A nanobody against a response regulator receiver domain

How does a binder cover a surface where greasy side chains lie right beside charged and polar ones? It has to bury the first kind without leaving the second stripped of water and short of partners. That was the problem posed by a site made of helices, a strand and nearby loops on our target, a response regulator receiver domain-containing protein from Parapedobacter.

Here is the target: MNILIIEDEQLAVYMVSQQLRRLKPNAQIIGIKDSVASSVEWLTEHAAAPDLIIMDIGLADGQSFDIFDQTSVKCPVIFLTSHEEYALKAFALKNSLGYLLKPVKKEELEAALAKFDHMMEFFKYRQDVIV

And here is the starting nanobody: QVQLVESGGGLVQAGGSLRLSCAASGSTFSIPWMGWYRQAPGKQRELVAVIFSSGITIYADSVEGRSTISSDNAKNTVYLQLSSLKPEDTAVYYCNAIVTYPEDPDFVYDYWGQGTQVTVSS

Structure prediction before any mutation:
């Protein structure tokens, strides 16, 4: 499982990555982006590379919601934020698996990853039947 | 390719000290953070200390006040000084780094060393 992290605080990237390693030991962090602009550039070139995106809402150059207006996001997204007021906007996105307040609790991240696993098993079953 | 090589492990008496080293070698790269983890028999791997390229450090509660993490960026080497060692510090100590390459700046790579044994006798 390939994970892109979009977060502008190095400590926050580290903390999430450690929780991911414990909860998903076979997952690989393949990219770390710290801005809307760099994320758009990355996803424009590598749209199919990540299986999951972990995305902070507040970035140095704007809100990560702006990424969805500028490029294709083809995989599920877990949002992180220090601010609860963005919950409705986050849940309006078709790709959203969850919306977690920072500091991220292990149990909340685990629950969001369980939704990802359930969805992936569902798609695997459908592909096996259709083939 | 980056290789992480740990050294400085061994047998030490309780109350003693050790300095662990982790050298990152290979092609040109950058390291946003680098750190030490440990795993005792039958236990989960746990954080010991991490140092960021900014110079910020994080320590696990179990070693805070007894450990110092430092870096020599010229050598791409991280050091962990452990003092007042206890038998419960006995573990395999692993180096870990997140690496970026200038020729492939879009992707990051997660590397682990092979581990170095630390044994603290009572």
């Amino acid at each position: 499982m390939n994970i892109l992290i979009i977060e502008d605080e190095q400590l926050a990237v580290y903390m999430v990555s450690q929780q991911l390693r414990r909860l998903k030991p076979n997952a690989q962090i393949i990219g770390i982006k710290d801005s809307v602009a760099s994320s758009v550039e990355w996803l424009t070139e590598h749209a199919a590379a990540p299986d999951l995106i972990i995305m902070d809402i507040g970035l140095a150059d704007g809100q990560s919601f702006d990424i969805f207006d500028q490029t294709s996001v083809k995989c599920p997204v877990i949002f992180l934020t220090s601010h609860e007021e963005y919950a409705l906007k986050a849940f309006a996105l078709k790709n959203s698996l969850g919306y977690l307040l920072k500091p991220v609790k292990k149990e909340e991240l685990e629950a969001a990853l369980a939704k990802f696993d359930h969805m992936m098993e569902f798609f695997k079953y459908r592909q096996d039947v259709i083939v | 390719q980056v290789q992480l090589v740990e050294s400085g492990g061994g047998l030490v008496q309780a109350g003693g000290s050790l300095r662990l080293s982790c050298a990152a070698s290979g092609s040109t790269f950058s390291i946003p953070w680098m750190g030490w983890y440990r795993q005792a028999p039958g236990k989960q791997r746990e954080l010991v200390a991490v140092i960021f390229s900014s110079g910020i450090t994080i320590y696990a509660d179990s070693v805070e006040g007894r450990s110092t993490i430092s870096s020599d960026n010229a050598k791409n080497t991280v050091y962990l000084q452990l003092s007042s060692l206890k038998p419960e510090d006995t573990a395999v100590y692993y180096c870990n780094a997140i690496v970026t390459y200038p020729e492939d700046p879009d992707f990051v790579y997660d590397y682990w060393g092979q581990g170095t044994q630390v044994t603290v006798s009572s």

Every structure and every effect on binding here was predicted by computer, and none was measured. Residues are numbered sequentially along each chain, with no antibody scheme. Each mutant was made from the running best, initially the starting nanobody, and compared with it.

We began in the binder's CDR3 loop with D106→N. The aspartate formed a salt bridge with target K33 and hydrogen-bonded and packed against target W42 and H46, although it lay near the like charge of target E45. The mutant came out behind in the prediction. It had no reliable pose, but since asparagine keeps the shape and drops the charge, the charge probably did more good than harm.

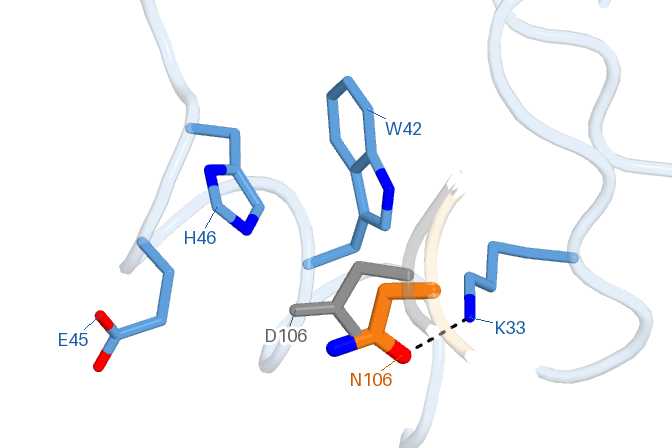
D106→N beside target K33, W42, E45 and H46, with the old side chain in gray, the new one in orange and target residues in blue. Only one of the repeated predictions is pictured each time, with dashes for its possible hydrogen bonds; the text counts only contacts that most of the models share.

Next came W33→F/I98→K. The CDR1 tryptophan rested against target V13, Y14 and I32, while the CDR3 isoleucine grazed target R21 and I32. This pair was predicted to bind far more weakly, and its placement was uncertain. A smaller ring may have covered too little, or the lysine may have been repelled by the arginine.

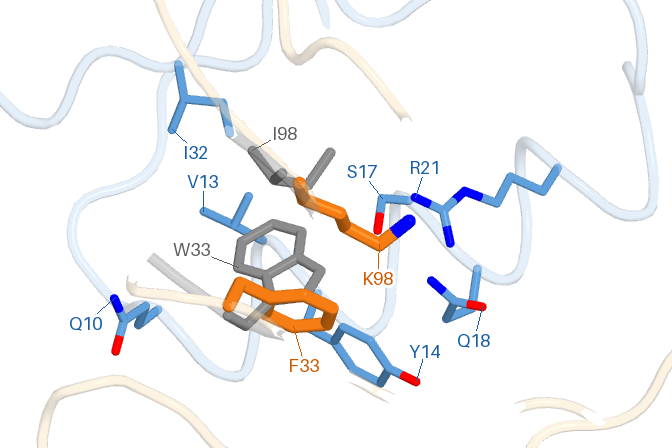
W33→F/I98→K, laid onto the earlier pose, near target V13, Y14, R21 and I32.

V108→T altered a CDR3 valine that lay along target I29, I30, G31 and I32, its backbone hydrogen-bonded to that of I30. By the score it was inferior. No dependable structure emerged, but threonine is nearly the shape of valine, so the likely cost was a hydroxyl on a nonpolar surface.

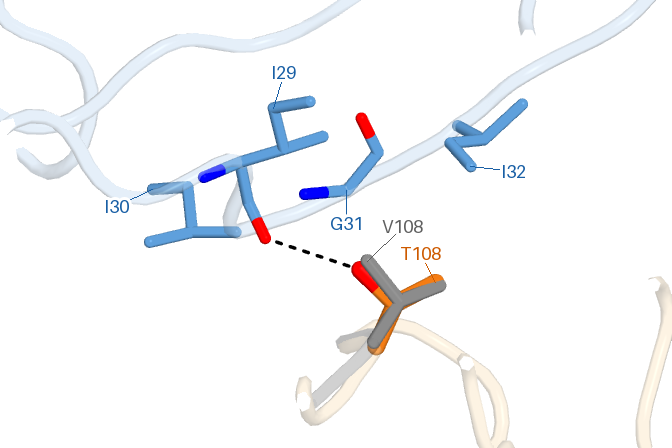
V108→T against target I29, G31 and their neighbours I30 and I32.

In CDR1, P32→N replaced a proline whose backbone hydrogen-bonded to target Q10. The mutant was predicted to bind better and became the running best. The asparagine only brushed target Q10 and I32, so the contacts do not explain the gain. Perhaps the loop settled more easily without proline's constraining ring.

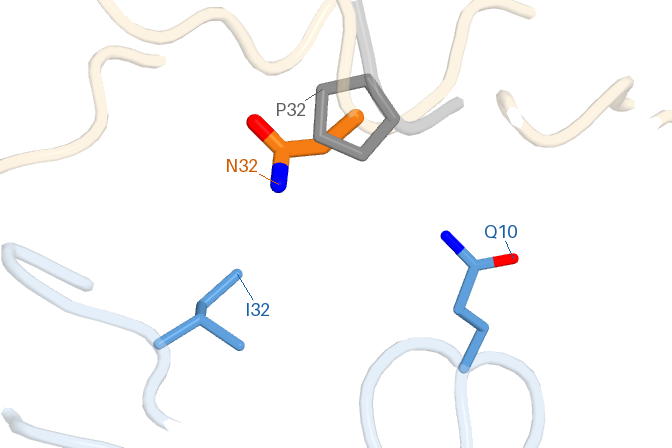
P32→N near target Q10 and I32.

N96→I exchanged a CDR3 asparagine that hydrogen-bonded to target R21. The result was expected to be a much weaker binder and could not be placed with confidence. Isoleucine's side chain cannot accept a hydrogen bond, so it may have crowded the arginine while offering it no partner.

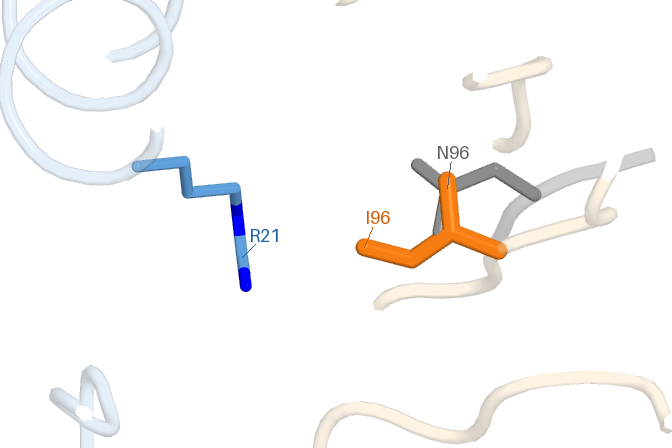
N96→I beside target R21.

F52→G/S54→G removed two CDR2 side chains, a ring lying against target Q10, L11 and Y14, and a hydroxyl hydrogen-bonded to that same Q10. The prediction put this mutant far behind, with no clear binding geometry. Lost packing, a lost hydrogen bond and a floppier loop could each have contributed.

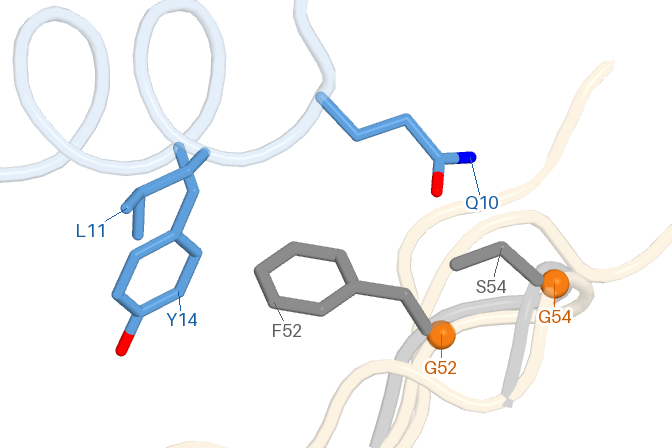
F52→G/S54→G, laid onto the earlier pose, with target Q10, L11 and Y14.

V108→A shortened the valine that covered target I29 through I32. Predicted binding was much worse. The pose was unresolved, but the penalty exceeded that for threonine, which suggests that filling this space mattered as well as keeping it nonpolar.

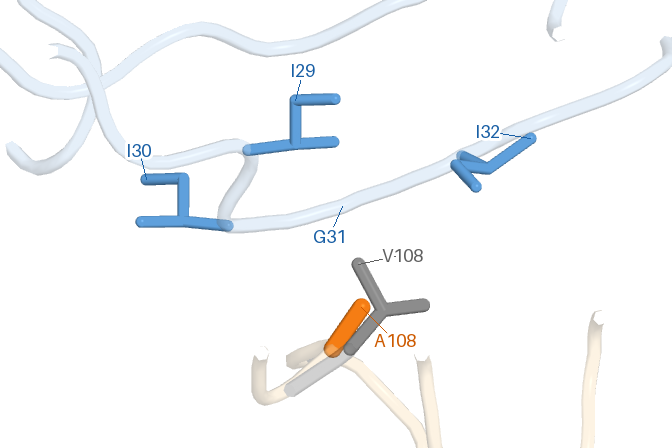
V108→A against target I29 through I32.

With D106→A, the aspartate facing target K33, W42 and H46 was trimmed to a methyl group. This mutant was predicted to bind more weakly and gave no trustworthy contacts. Both alanine and asparagine had now fallen short, pointing to the carboxylate as the useful feature.

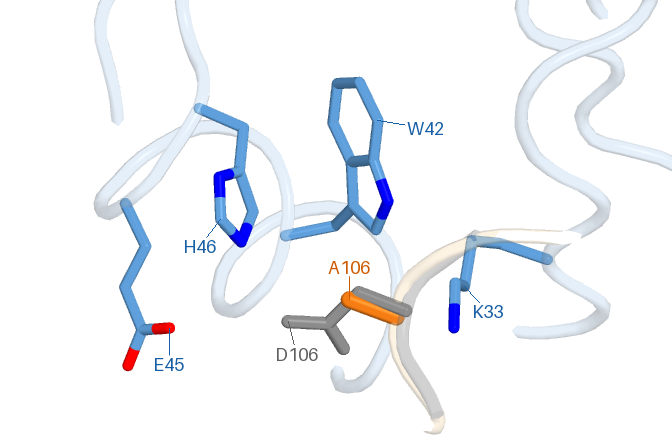
D106→A among target K33, W42, E45 and H46.

F107→D/V108→S changed two CDR3 neighbours, the phenylalanine nestled against target I30, W42 and H46, and the valine along target I29 through I32. It was far inferior by the score, and no convincing complex formed in the model. Two small polar residues probably left this hydrophobic patch poorly covered, though their shares cannot be separated.

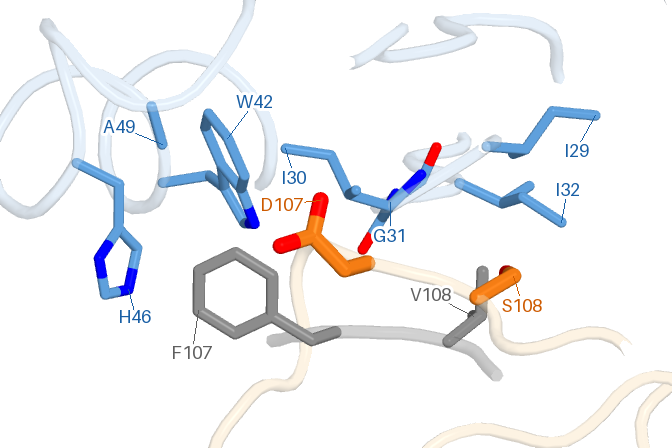
F107→D/V108→S, laid onto the earlier pose, with target I29 through I32, W42, H46 and A49.

F52→Y/D106→Y put tyrosines in place of the ring on target Q10, L11 and Y14 and the aspartate paired with target K33. The mutant came out far behind in the prediction, its orientation in doubt. Losing the aspartate had already been costly alone, and extra bulk at either position may have added to that.

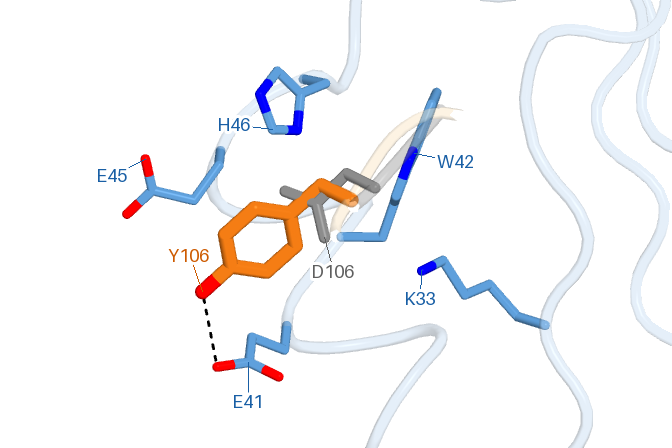
D106→Y among target K33, E41, W42, E45 and H46.

In N96→S/F107→Y, the partner of target R21 was shortened, and the ring against target I30, W42 and H46 acquired a hydroxyl. Binding was predicted to be much weaker. Without a credible pose, we can only suppose that serine fell short of the arginine or that the tyrosine hydroxyl fitted badly.

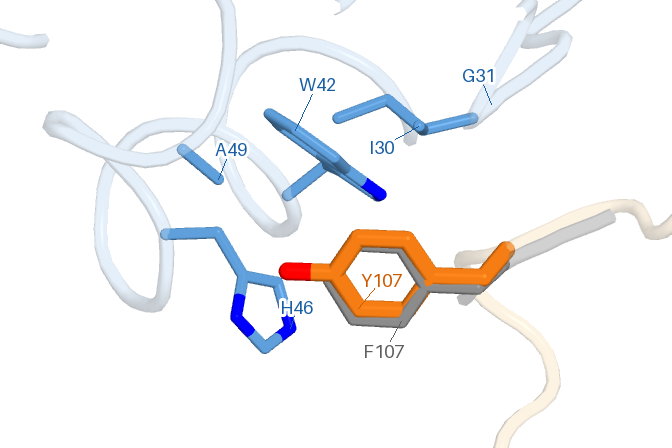
F107→Y, laid onto the earlier pose, near target I30, G31, W42, H46 and A49.

S54→T/N96→S changed the residues hydrogen-bonded to target Q10 and R21, respectively. This too was expected to be a far weaker binder, and its contacts could not be read reliably. Serine at binder position 96 was common to this mutant and the previous one, which makes it a suspect, but it was never tried alone.

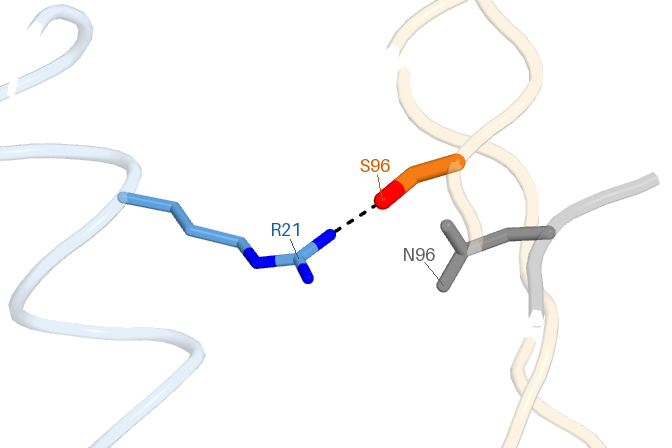
N96→S beside target R21.

I98→M/Y101→L lay within CDR3, where the isoleucine lightly touched target R21 and I32 and the tyrosine had no lasting contact with the target. The pair was predicted to bind far more tightly, and both mutations joined the running best. The methionine skimmed target I29 and I32, the leucine made no steady contact, and binder W112 gained packing against target R21. A flexible methionine may have let its neighbours settle, but these modest changes do not fully explain so large a gain, and neither mutation can take sole credit.

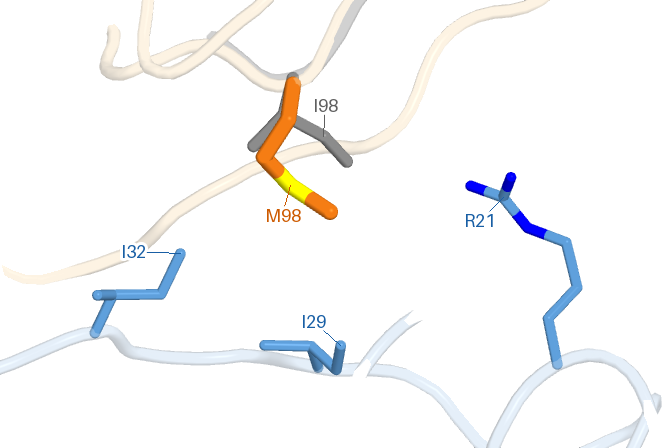
I98→M near target R21, I29 and I32.

Back in CDR2, F52→Y/S54→M altered the ring on target Q10, L11 and Y14 and the serine bonded to Q10. The score rated it far inferior. The tyrosine packed against target Q10 and Y14 and hydrogen-bonded to the target backbone there, but no longer covered L11, while the methionine hardly reached Q10. Binder I58 gained packing on target Y14. However, the hydrogen bonds from binder Y37 to target Y14 and from binder S53 to target Q10 disappeared, as did the packing of binder W112 on target R21. The new contacts apparently did not repay the disturbance to the old ones.

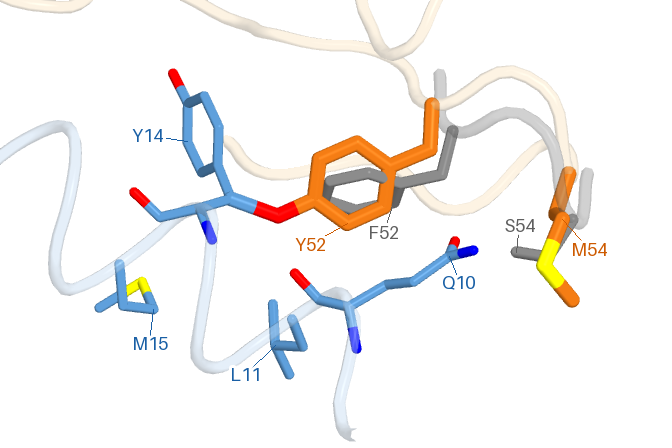
F52→Y/S54→M with target Q10, L11, Y14 and M15.

F107→D/V108→S then came up again on the updated running best, replacing the side chains that covered target I29 through I32, W42 and H46. Once more it was predicted to bind far worse, with no settled pose. The gains elsewhere in CDR3 seemingly could not substitute for this hydrophobic pair.

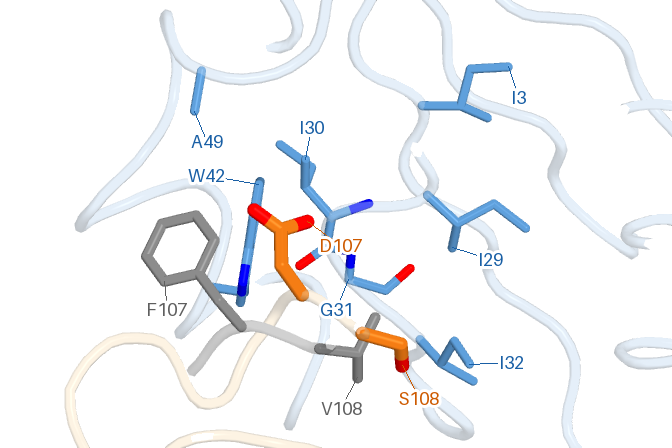
F107→D/V108→S, laid onto the earlier pose, with target I3, I29 through I32, W42 and A49.

I58→V/V108→L shrank a CDR2 isoleucine resting on target L11 and enlarged the valine along target I29 through I32. It finished far behind in the prediction. The new valine scarcely met L11, and the leucine kept the backbone hydrogen bond to target I30 but lost the packing on I29. Binder F107 picked up target A49, while binder S53 lost its bond to target Q10. Both mutations preserved nonpolar character, so shape was the likely problem at one or both positions.

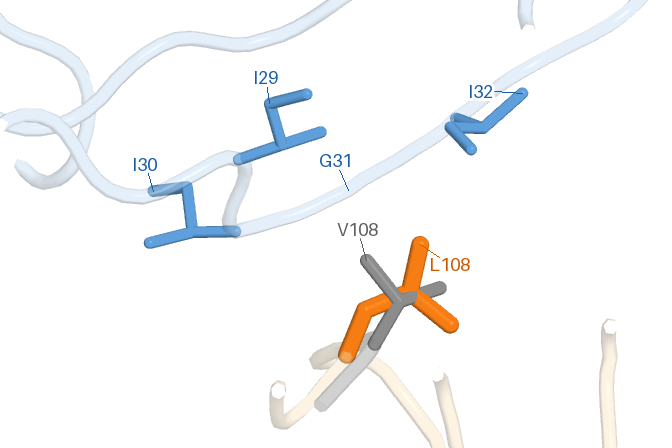
V108→L against target I29 through I32.

N96→E/P102→A replaced the asparagine, by now only in glancing contact with target R21, and a CDR3 proline with no persistent target contact. The mutant was superior by the score and became the running best. The glutamate formed a salt bridge with R21, while the alanine had no steady partner. Binder Y37 lost its hydrogen bond to target Q18, and binder D106 its packing on target W42. The salt bridge is a plausible cause, consistent with the poor showing of mutants carrying isoleucine or serine here, although removing the proline may also have helped.

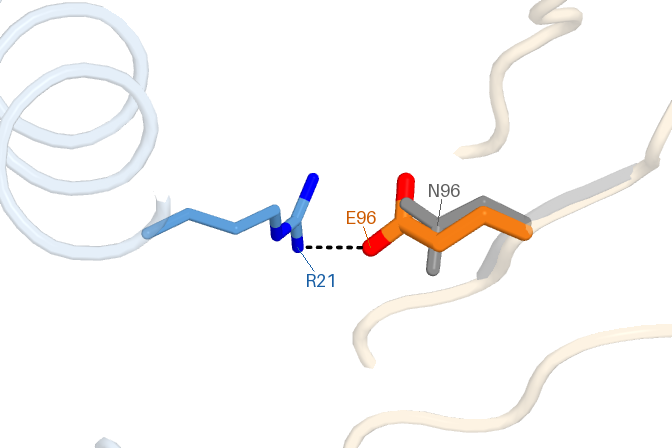
N96→E beside target R21.

That left P32→N/N96→E/I98→M/Y101→L/P102→A as the best design overall, with a confidently modelled interface and far better predicted binding than the start.

Its sequence was: QVQLVESGGGLVQAGGSLRLSCAASGSTFSINWMGWYRQAPGKQRELVAVIFSSGITIYADSVEGRSTISSDNAKNTVYLQLSSLKPEDTAVYYCEAMVTLAEDPDFVYDYWGQGTQVTVSS

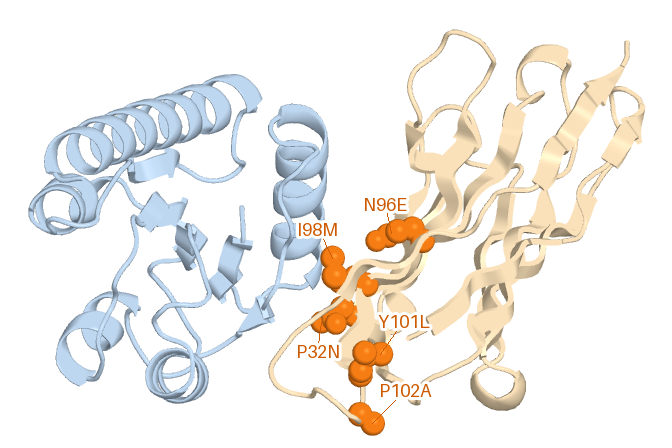
The whole final complex, with the target in pale blue, the binder in pale orange and side chains that differ from the start as orange spheres.

So what does this target want from a binder? Along target I29 through I32 and beside W42 and H46, the predictions favored closely fitted hydrophobic side chains, with valine at binder position 108 and phenylalanine at 107. Next door they favored aspartate at 106, even though its salt bridge to target K33 was absent from the final model. On the helix bearing target Q10 and Y14, they favored keeping the binder's aromatic W33 and F52, with S53 and S54 as small hydrogen-bonding partners. Around target R21, the preferred design offered the binder's acidic E96 and D110, a hydrogen bond from Y37 and packing from W112.

The predictions went against a smaller or polar residue at binder position 108, a neutral one at 106 and a hydrophobic one at 96. They also went against every mutant that altered the aromatics at 33, 52 or 107, though none of those was changed alone. The predicted gains came from positions whose side chains had touched the target lightly or not at all, while the well-packed core stayed as it was.